Biochemist: The target is the pilus assembly protein PilZ from Clostridia: MPENQELRINTKIQVARTGERDWYASAIQDIRGGELYIAVPRLRGDALTFAAGDQVQVRFYGAGASFVFPARYLGRTADAIPLYRLARTGEIERVQQRSHVRLKAGLDVQYAPPPEKNRRPRYKKGYSVDISGGGMRLAVSEPVLPGRELLLKFTLPLRRGAKEMELTGRVIRLFESEFEGAKTYQAALEFTDLTRSQQDAIVQYIFQRMAEQARLR

The starting minibinder is: QDDDFPPETLYELLYLFFDILEGMFPDEADDFDFEELIDDPEWGPRFGELMRRVRDVLQAAPPGDPDAEQEAQELIIDFLTDYFEYKRAQ

Co-folded model of the target and the binder:
């Protein structure tokens, strides 16, 4: 539990009713008496409204991570520009990030099912459709069942030199597509044996490519 | 080269941008397409301006200055908030 995070005046926050998926933008305007005074939370101009005692979630970014805590709506101030009063009702918790930014990248990828005992893998040629720090969408020549694993070999063209990658990916989902009139298949893969060094290399490749795209603008 | 982003600086700014995207906009991050952002005739230039502003804020202060870091983060959060409201309206 990251307990070193303190709430600061002017911090941008997001607010959602507990259990709902829509997060409304706001900011901490004042902190007094154990209460947070926030700007009326808005999404597309629509104000989030509450009855006194309603439970909410508050999300904010700090110290290299996002954090969430529960709160209760206490009411609004009577000023010309009203503020909402919230009382925190639980601990500030670090959000476990589960999504990974994806880069569209056509890497050449050799793939193979895991070999039977005492046999060598029989690699086929494919290519990536996208890649992230945790997975890849791989174009394959034949369907591969979800739940199966594939051995993967590919080269990351890093600025400081090419890095050879050997990984295992589990098929999460299979997509059917069409290219030049023929059916093709794409497997969404989750990397299962990724080392920190391998993950760092993939992330470095992704940011290297994004930095190159941004500089060309 | 001094008129443009040094590579290490741009890399660090992009890291912060995506860290905030993933942490504060996790649902939107699932479908986020950076190339689509950069290629957009309105939002691509706005992203470039964001990166320059964030660089300027951070460089005007000592490394690790909490006020500069907060301002940089808020610029990014505001940009992403506006961008995703635009995207939802499409």
């Amino acid at each position: 539990m990251p307990e070193n995070q303190e709430l600061r005046i002017n911090t941008k926050i997001q607010v959602a009713r507990t259990g709902e998926r829509d997060w409304y933008a706001s900011a901490i305007q004042d902190i007094r008496g154990g209460e947070l005074y926030i700007a009326v939370p808005r999404l597309r101009g629509d104000a989030l409204t509450f009855a006194a005692g309603d439970q909410v979630q508050v999300r904010f970014y700090g110290a290299g991570a996002s954090f969430v805590f529960p709160a209760r709506y206490l009411g609004r101030t009577a000023d010309a520009i009203p503020l909402y009063r919230l009382a925190r009702t639980g601990e500030i918790e670090r959000v476990q990030q589960r999504s990974h930014v994806r880069l569209k990248a056509g890497l050449d990828v050799q793939y193979a099912p895991p070999p039977e005992k005492n046999r060598r893998p029989r690699y086929k040629k494919g290519y990536s459709v996208d890649i992230s720090g945790g997975g890849m969408r791989l174009a394959v020549s034949e369907p591969v069942l979800p739940g199966r694993e594939l051995l993967l070999k590919f080269t990351l063209p890093l600025r400081r030199g090419a890095k050879e990658m050997e990984l295992t990916g589990r098929v999460i989902r299979l997509f059917e597509s069409e290219f030049e009139g023929a059916k093709t298949y794409q497997a969404a893969l989750e990397f299962t044996d990724l080392t920190r060094s391998q993950q760092d290399a993939i992330v470095q490749y992704i940011f290297q490519r994004m930095a190159e795209q941004a500089r060309l603008r | 080269q001094d008129d443009d982003f040094p590579p290490e600086t741009l890399y660090e700014l992009l890291y912060l941008f995506f860290d905030i995207l993933e942490g504060m906009f996790p649902d939107e991050a699932d479908d986020f397409d950076f190339e689509e952002l950069i290629d957009d005739p309105e939002w691509g230039p706005r992203f470039g301006e964001l990166m320059r502003r964030v660089r300027d804020v951070l460089q005007a202060a000592p490394p690790g200055d909490p006020d500069a870091e907060q301002e940089a983060q808020e610029l990014i959060i505001d940009f992403l908030t506006d961008y995703f409201e635009y995207k939802r309206a499409q």

Structural biologist: All structures and binding outcomes here are computed predictions, not measurements.

Biochemist: What does Y15K do in the first trial?

Structural biologist: The modelled interface improves, making this the current lead. On binder helix 1, lysine rests against target Phe207 as tyrosine did, while binder Asp19 loses its hydrogen bond to target Tyr61. These contacts don't explain the gain.

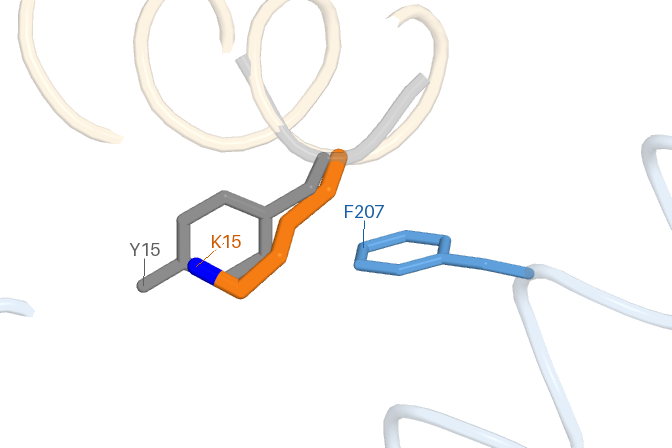
Y15K beside target Phe207, with the old side chain gray, the new orange and the target blue. Each close-up shows one of several predicted models, with close polar atoms joined by dashes; a bond that most other predictions lack is treated as absent in the text.

Biochemist: And L10H, on the same helix?

Structural biologist: It ranks about level, so the current lead stays. Histidine keeps leucine's contact with target Ala211 but leaves target Arg215, an apparently tolerable loss.

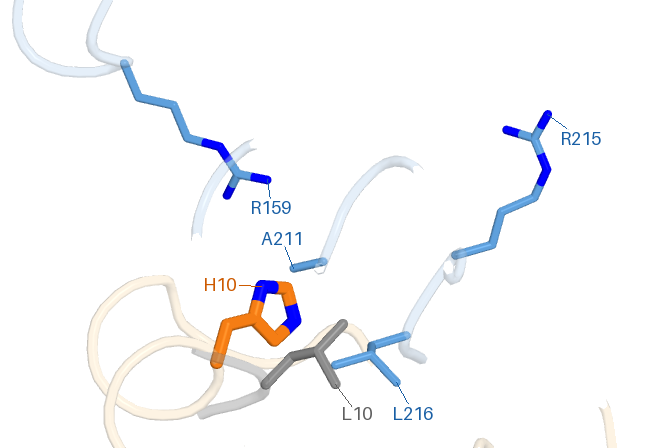
L10H with target Arg159, Ala211, Arg215 and Leu216.

Biochemist: What about P66W in helix 5?

Structural biologist: It ranks worse. Proline only grazes target Arg8, whereas tryptophan lies against Arg8 and Thr11. However, binder Gln70 and Glu85 lose hydrogen bonds to the target, which may outweigh the added packing.

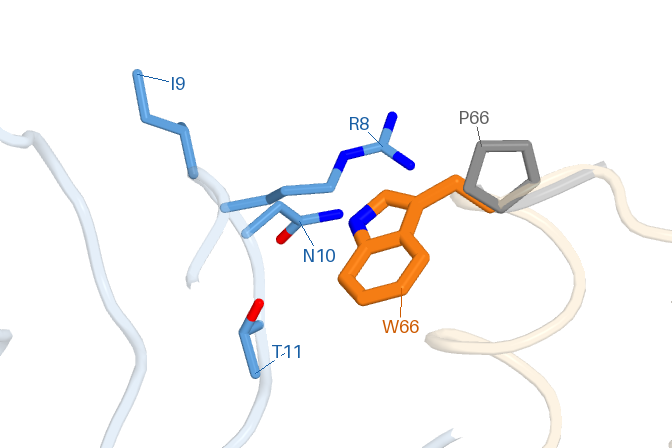
P66W near target Arg8 and Thr11, with the old binder laid onto the new pose.

Biochemist: How do M24L, P26G and T81D fare together?

Structural biologist: The modelled interface deteriorates sharply. Binder Met24, ending helix 1, nestles among target Gln14, Arg59, Phe60 and Tyr61. Leucine keeps that packing but loses the backbone hydrogen bond to Arg59, and glycine gives up proline's contact with the same arginine. Binder position 81 stays peripheral, so I suspect the first two edits.

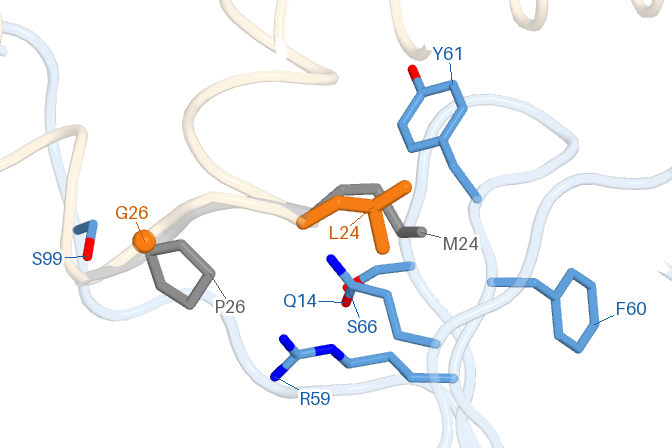
M24L and P26G with target Gln14, Arg59, Tyr61 and Ser99.

Biochemist: Next, Q1S, E8D and E74N?

Structural biologist: This set is superior by the score and becomes the current lead. In helix 5, binder Asn74 keeps glutamate's packing against target Lys12 and adds hydrogen bonds to the backbone of Asn10 and Lys12. An amide can both donate and accept, which plausibly suits exposed backbone. Binder Ser1 and Asp8 only brush the target, though no edit is isolated.

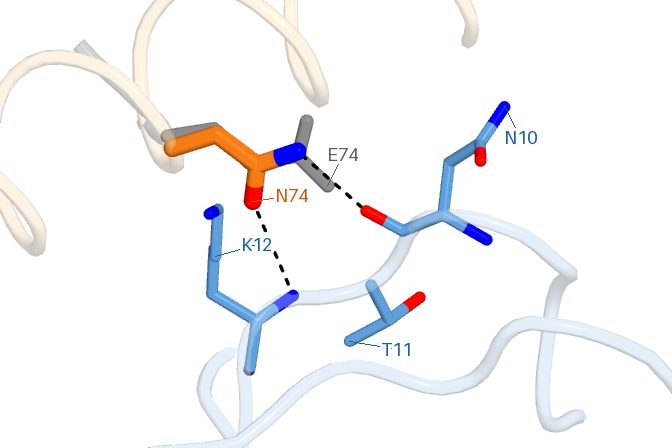
E74N with target Asn10, Thr11 and Lys12.

Biochemist: What follows from L14K, F18L and E22R in helix 1?

Structural biologist: They are predicted to be harmful. Binder Lys14 brings charge beside hydrophobic target Phe207 and Met210, and leucine offers that patch less surface than phenylalanine. Binder Arg22 reaches target Gln97 but loses glutamate's hydrogen bond to the target's Val101 backbone. Any of these could contribute.

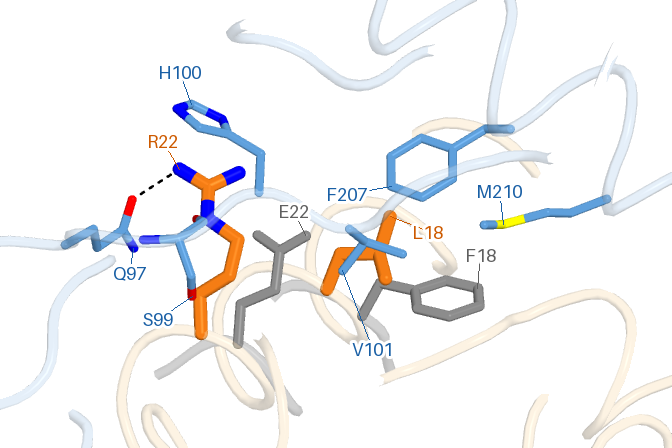
E22R and F18L with target Gln97, Val101, Phe207 and Met210.

Biochemist: And P7D, L10S and D30S?

Structural biologist: The ranking hardly moves, and they aren't kept. Binder Asp7 gains a salt bridge to target Arg215, perhaps offsetting the packing lost with binder Leu10 and the backbone hydrogen bond that binder Asp30 made to target Arg102.

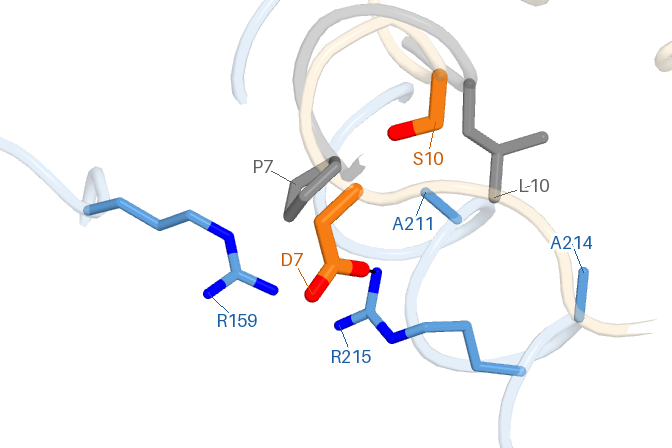
P7D and L10S near target Ala211 and Arg215.

Biochemist: How about D2L, L16I and I38L?

Structural biologist: The design ranks better and takes over as the current lead. Binder Leu2, in the opening loop, now packs against target Ala214. So does binder Leu38 in helix 3, which retains isoleucine's contacts with target Gln213 and Arg217. Binder Ile16 makes no lasting contact. Covering the small nonpolar alanine may help, but the credit belongs to the set.

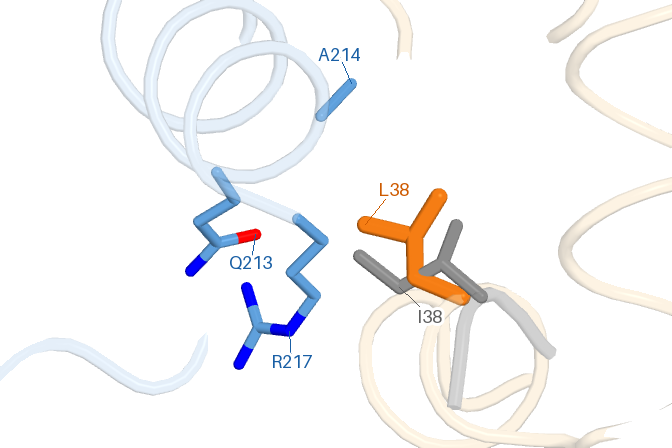
I38L with target Gln213, Ala214 and Arg217.

Biochemist: What does F34M do in helix 3?

Structural biologist: It is inferior by the score. Phenylalanine spans target Met210 and Ala214, while methionine reaches only Met210. The pose shifts, and the binder's opening loop loses its hydrogen bonds to target Arg215. The rigid ring probably helps seat the binder.

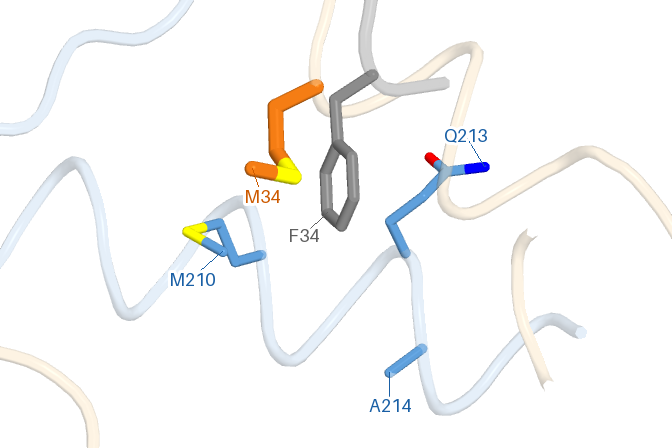
F34M with target Met210, Gln213 and Ala214.

Biochemist: And L38E, Q73Y and D78Y?

Structural biologist: Together they rank worse. Binder Glu38 trades some of leucine's packing for a salt bridge to target Arg217. In helix 5, binder Tyr73 adds contact with target Gly62, but Tyr78 forfeits aspartate's salt bridge to target Lys12. The losses seem to outweigh the gains.

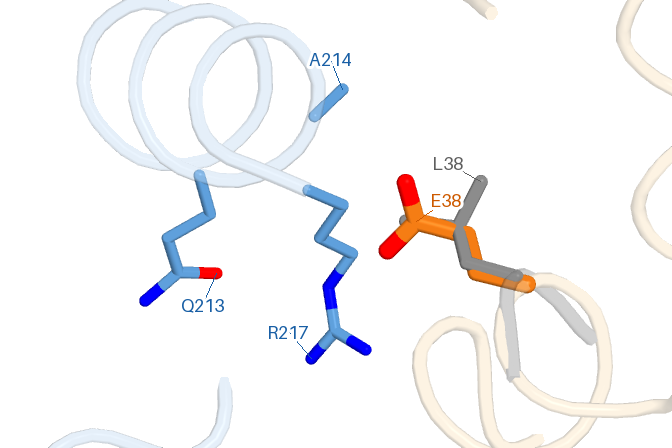
L38E with target Gln213, Ala214 and Arg217.

Biochemist: What happens with L2R, M24G and E85N?

Structural biologist: The design ranks far worse. Lacking a side chain, binder Gly24 gives up methionine's packing against the target's strands, a likely cause. Binder Asn85 also loses glutamate's hydrogen bond to the backbone of target Arg44, although binder Arg2 gains one to target Ala214.

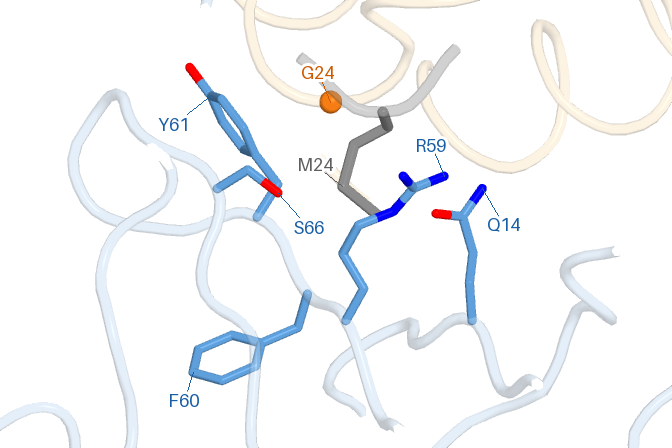
M24G with target Gln14, Arg59, Phe60 and Tyr61.

Biochemist: And L10K alone?

Structural biologist: The modelled interface deteriorates. Lysine still meets target Ala211 but puts positive charge near target Arg215, which loses its hydrogen bonds to the binder's opening loop. Since histidine and serine were tolerated here, repulsion is a likelier explanation than lost leucine packing.

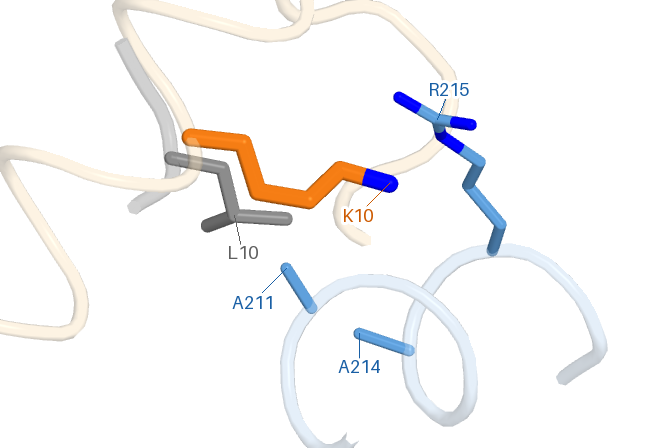
L10K with target Ala211, Ala214 and Arg215.

Biochemist: What of D3H, L38M and R88V?

Structural biologist: They are predicted to be harmless, leaving the current lead in place. Binder His3 keeps the backbone hydrogen bond to target Arg215, and binder Met38 still covers target Ala214 and Arg217. Binder Val88 removes a like charge beside target Arg44, without evident net benefit.

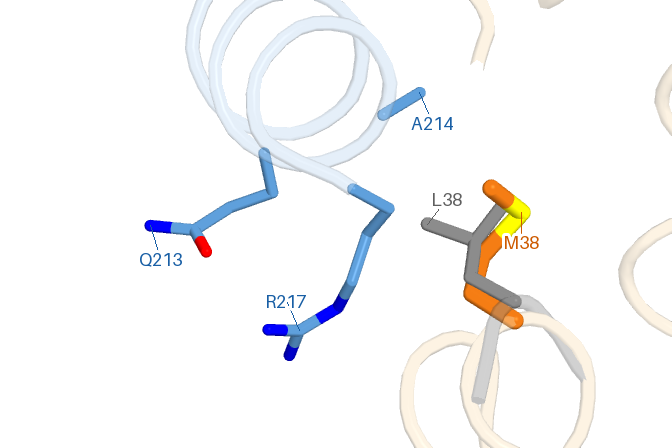
L38M with target Gln213, Ala214 and Arg217.

Biochemist: Then D8I, F18N and E35Y?

Structural biologist: That combination ranks worse. Binder Tyr35 in helix 3 gains hydrogen bonds to target Lys104 and Arg209. However, binder Ile8 cannot keep aspartate's salt bridge to target Arg159, and binder Asn18 loses target Met210 while placing a polar group on a hydrophobic patch. Either may be costly.

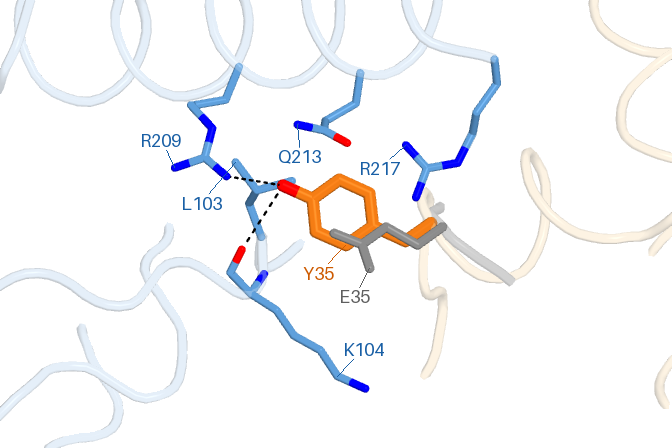
E35Y with target Leu103, Lys104, Arg209 and Gln213.

Biochemist: How do L10V, I20V and M24F compare?

Structural biologist: They are far inferior by the score. Both valines keep their predecessors' partners. Binder Phe24 adds contact with target Ile13 but loses the backbone hydrogen bond to target Arg59, as leucine and glycine did. Flexible, unbranched methionine may fit this site particularly well.

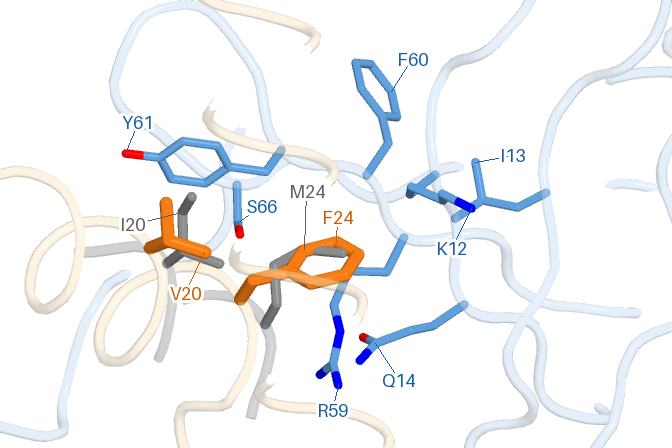
M24F and I20V with target Ile13, Gln14, Arg59 and Tyr61.

Biochemist: And D27P in helix 2?

Structural biologist: The ranking is essentially unchanged, so it isn't adopted. Aspartate only skims target Arg21 and proline has no stable partner, suggesting that this position contributes little.

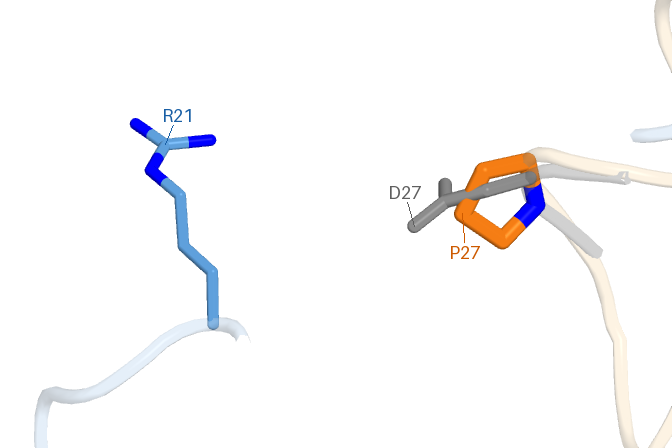
D27P near target Arg21.

Biochemist: What about L14A, I20L and F32I?

Structural biologist: These are predicted to be harmful. Binder Ala14 loses leucine's contacts with target Met210 and Ala211, meeting Phe207 instead as the pose shifts. Binder Leu20 still touches target Tyr61, and the loop's Ile32 is marginal, so lost bulk at binder position 14 is my main suspect.

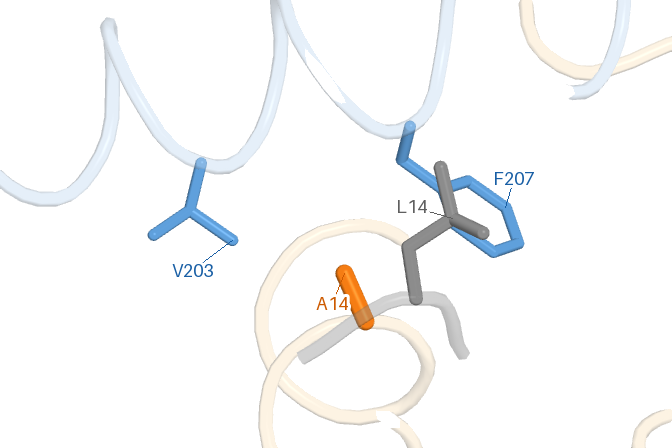
L14A near target Val203 and Phe207, with the old binder laid onto the new pose.

Biochemist: And L38I, D67E and Q73R?

Structural biologist: They rank alongside the current lead, which stays. Binder Ile38 loses target Ala214, binder Glu67 loses aspartate's salt bridge to target Arg8, and binder Arg73 keeps glutamine's contact with target Tyr61. Neither lost contact looks essential.

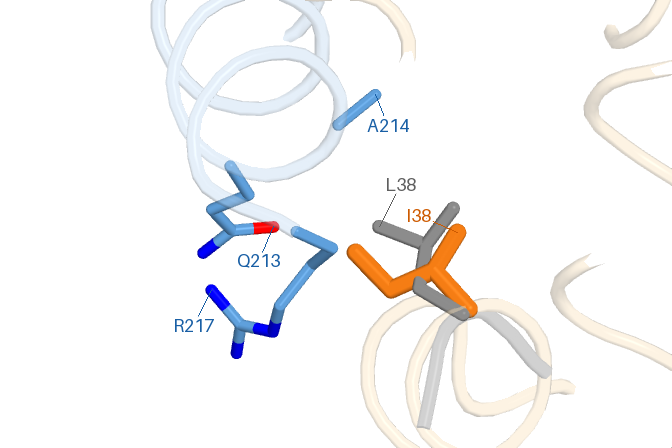
L38I with target Gln213, Ala214 and Arg217.

Biochemist: Which design ranks best overall?

Structural biologist: The one carrying Y15K, Q1S, E8D, E74N, D2L, L16I and I38L, which ranks far better than the start and has a confidently predicted interface: SLDDFPPDTLYELLKIFFDILEGMFPDEADDFDFEELLDDPEWGPRFGELMRRVRDVLQAAPPGDPDAEQEAQNLIIDFLTDYFEYKRAQ

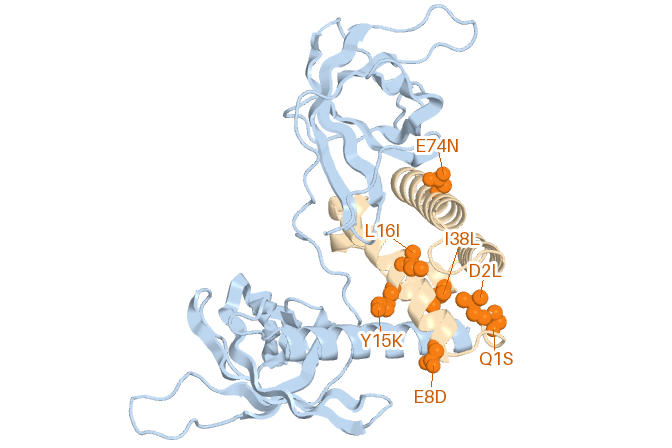
The final complex, with the target pale blue, the binder pale orange and changed side chains as orange spheres.

Biochemist: So what does this target want from a binder?

Structural biologist: The predictions favor substantial hydrophobic side chains, binder Leu14, Phe18 and Phe34, over target Val101, Phe207, Met210, Ala211 and Ala214, with some freedom among nonpolar residues at binder position 38. They favor methionine at binder position 24, against the target's strands. Around target Lys12, they favor an amide at binder position 74 and an acid at 78. Of these, only Phe34 is tested alone, so the rest are inferences from combined edits.

They disfavor positive charge at binder position 10, smaller or polar residues in the hydrophobic patch, and bulky additions that gain contacts at the expense of existing hydrogen bonds.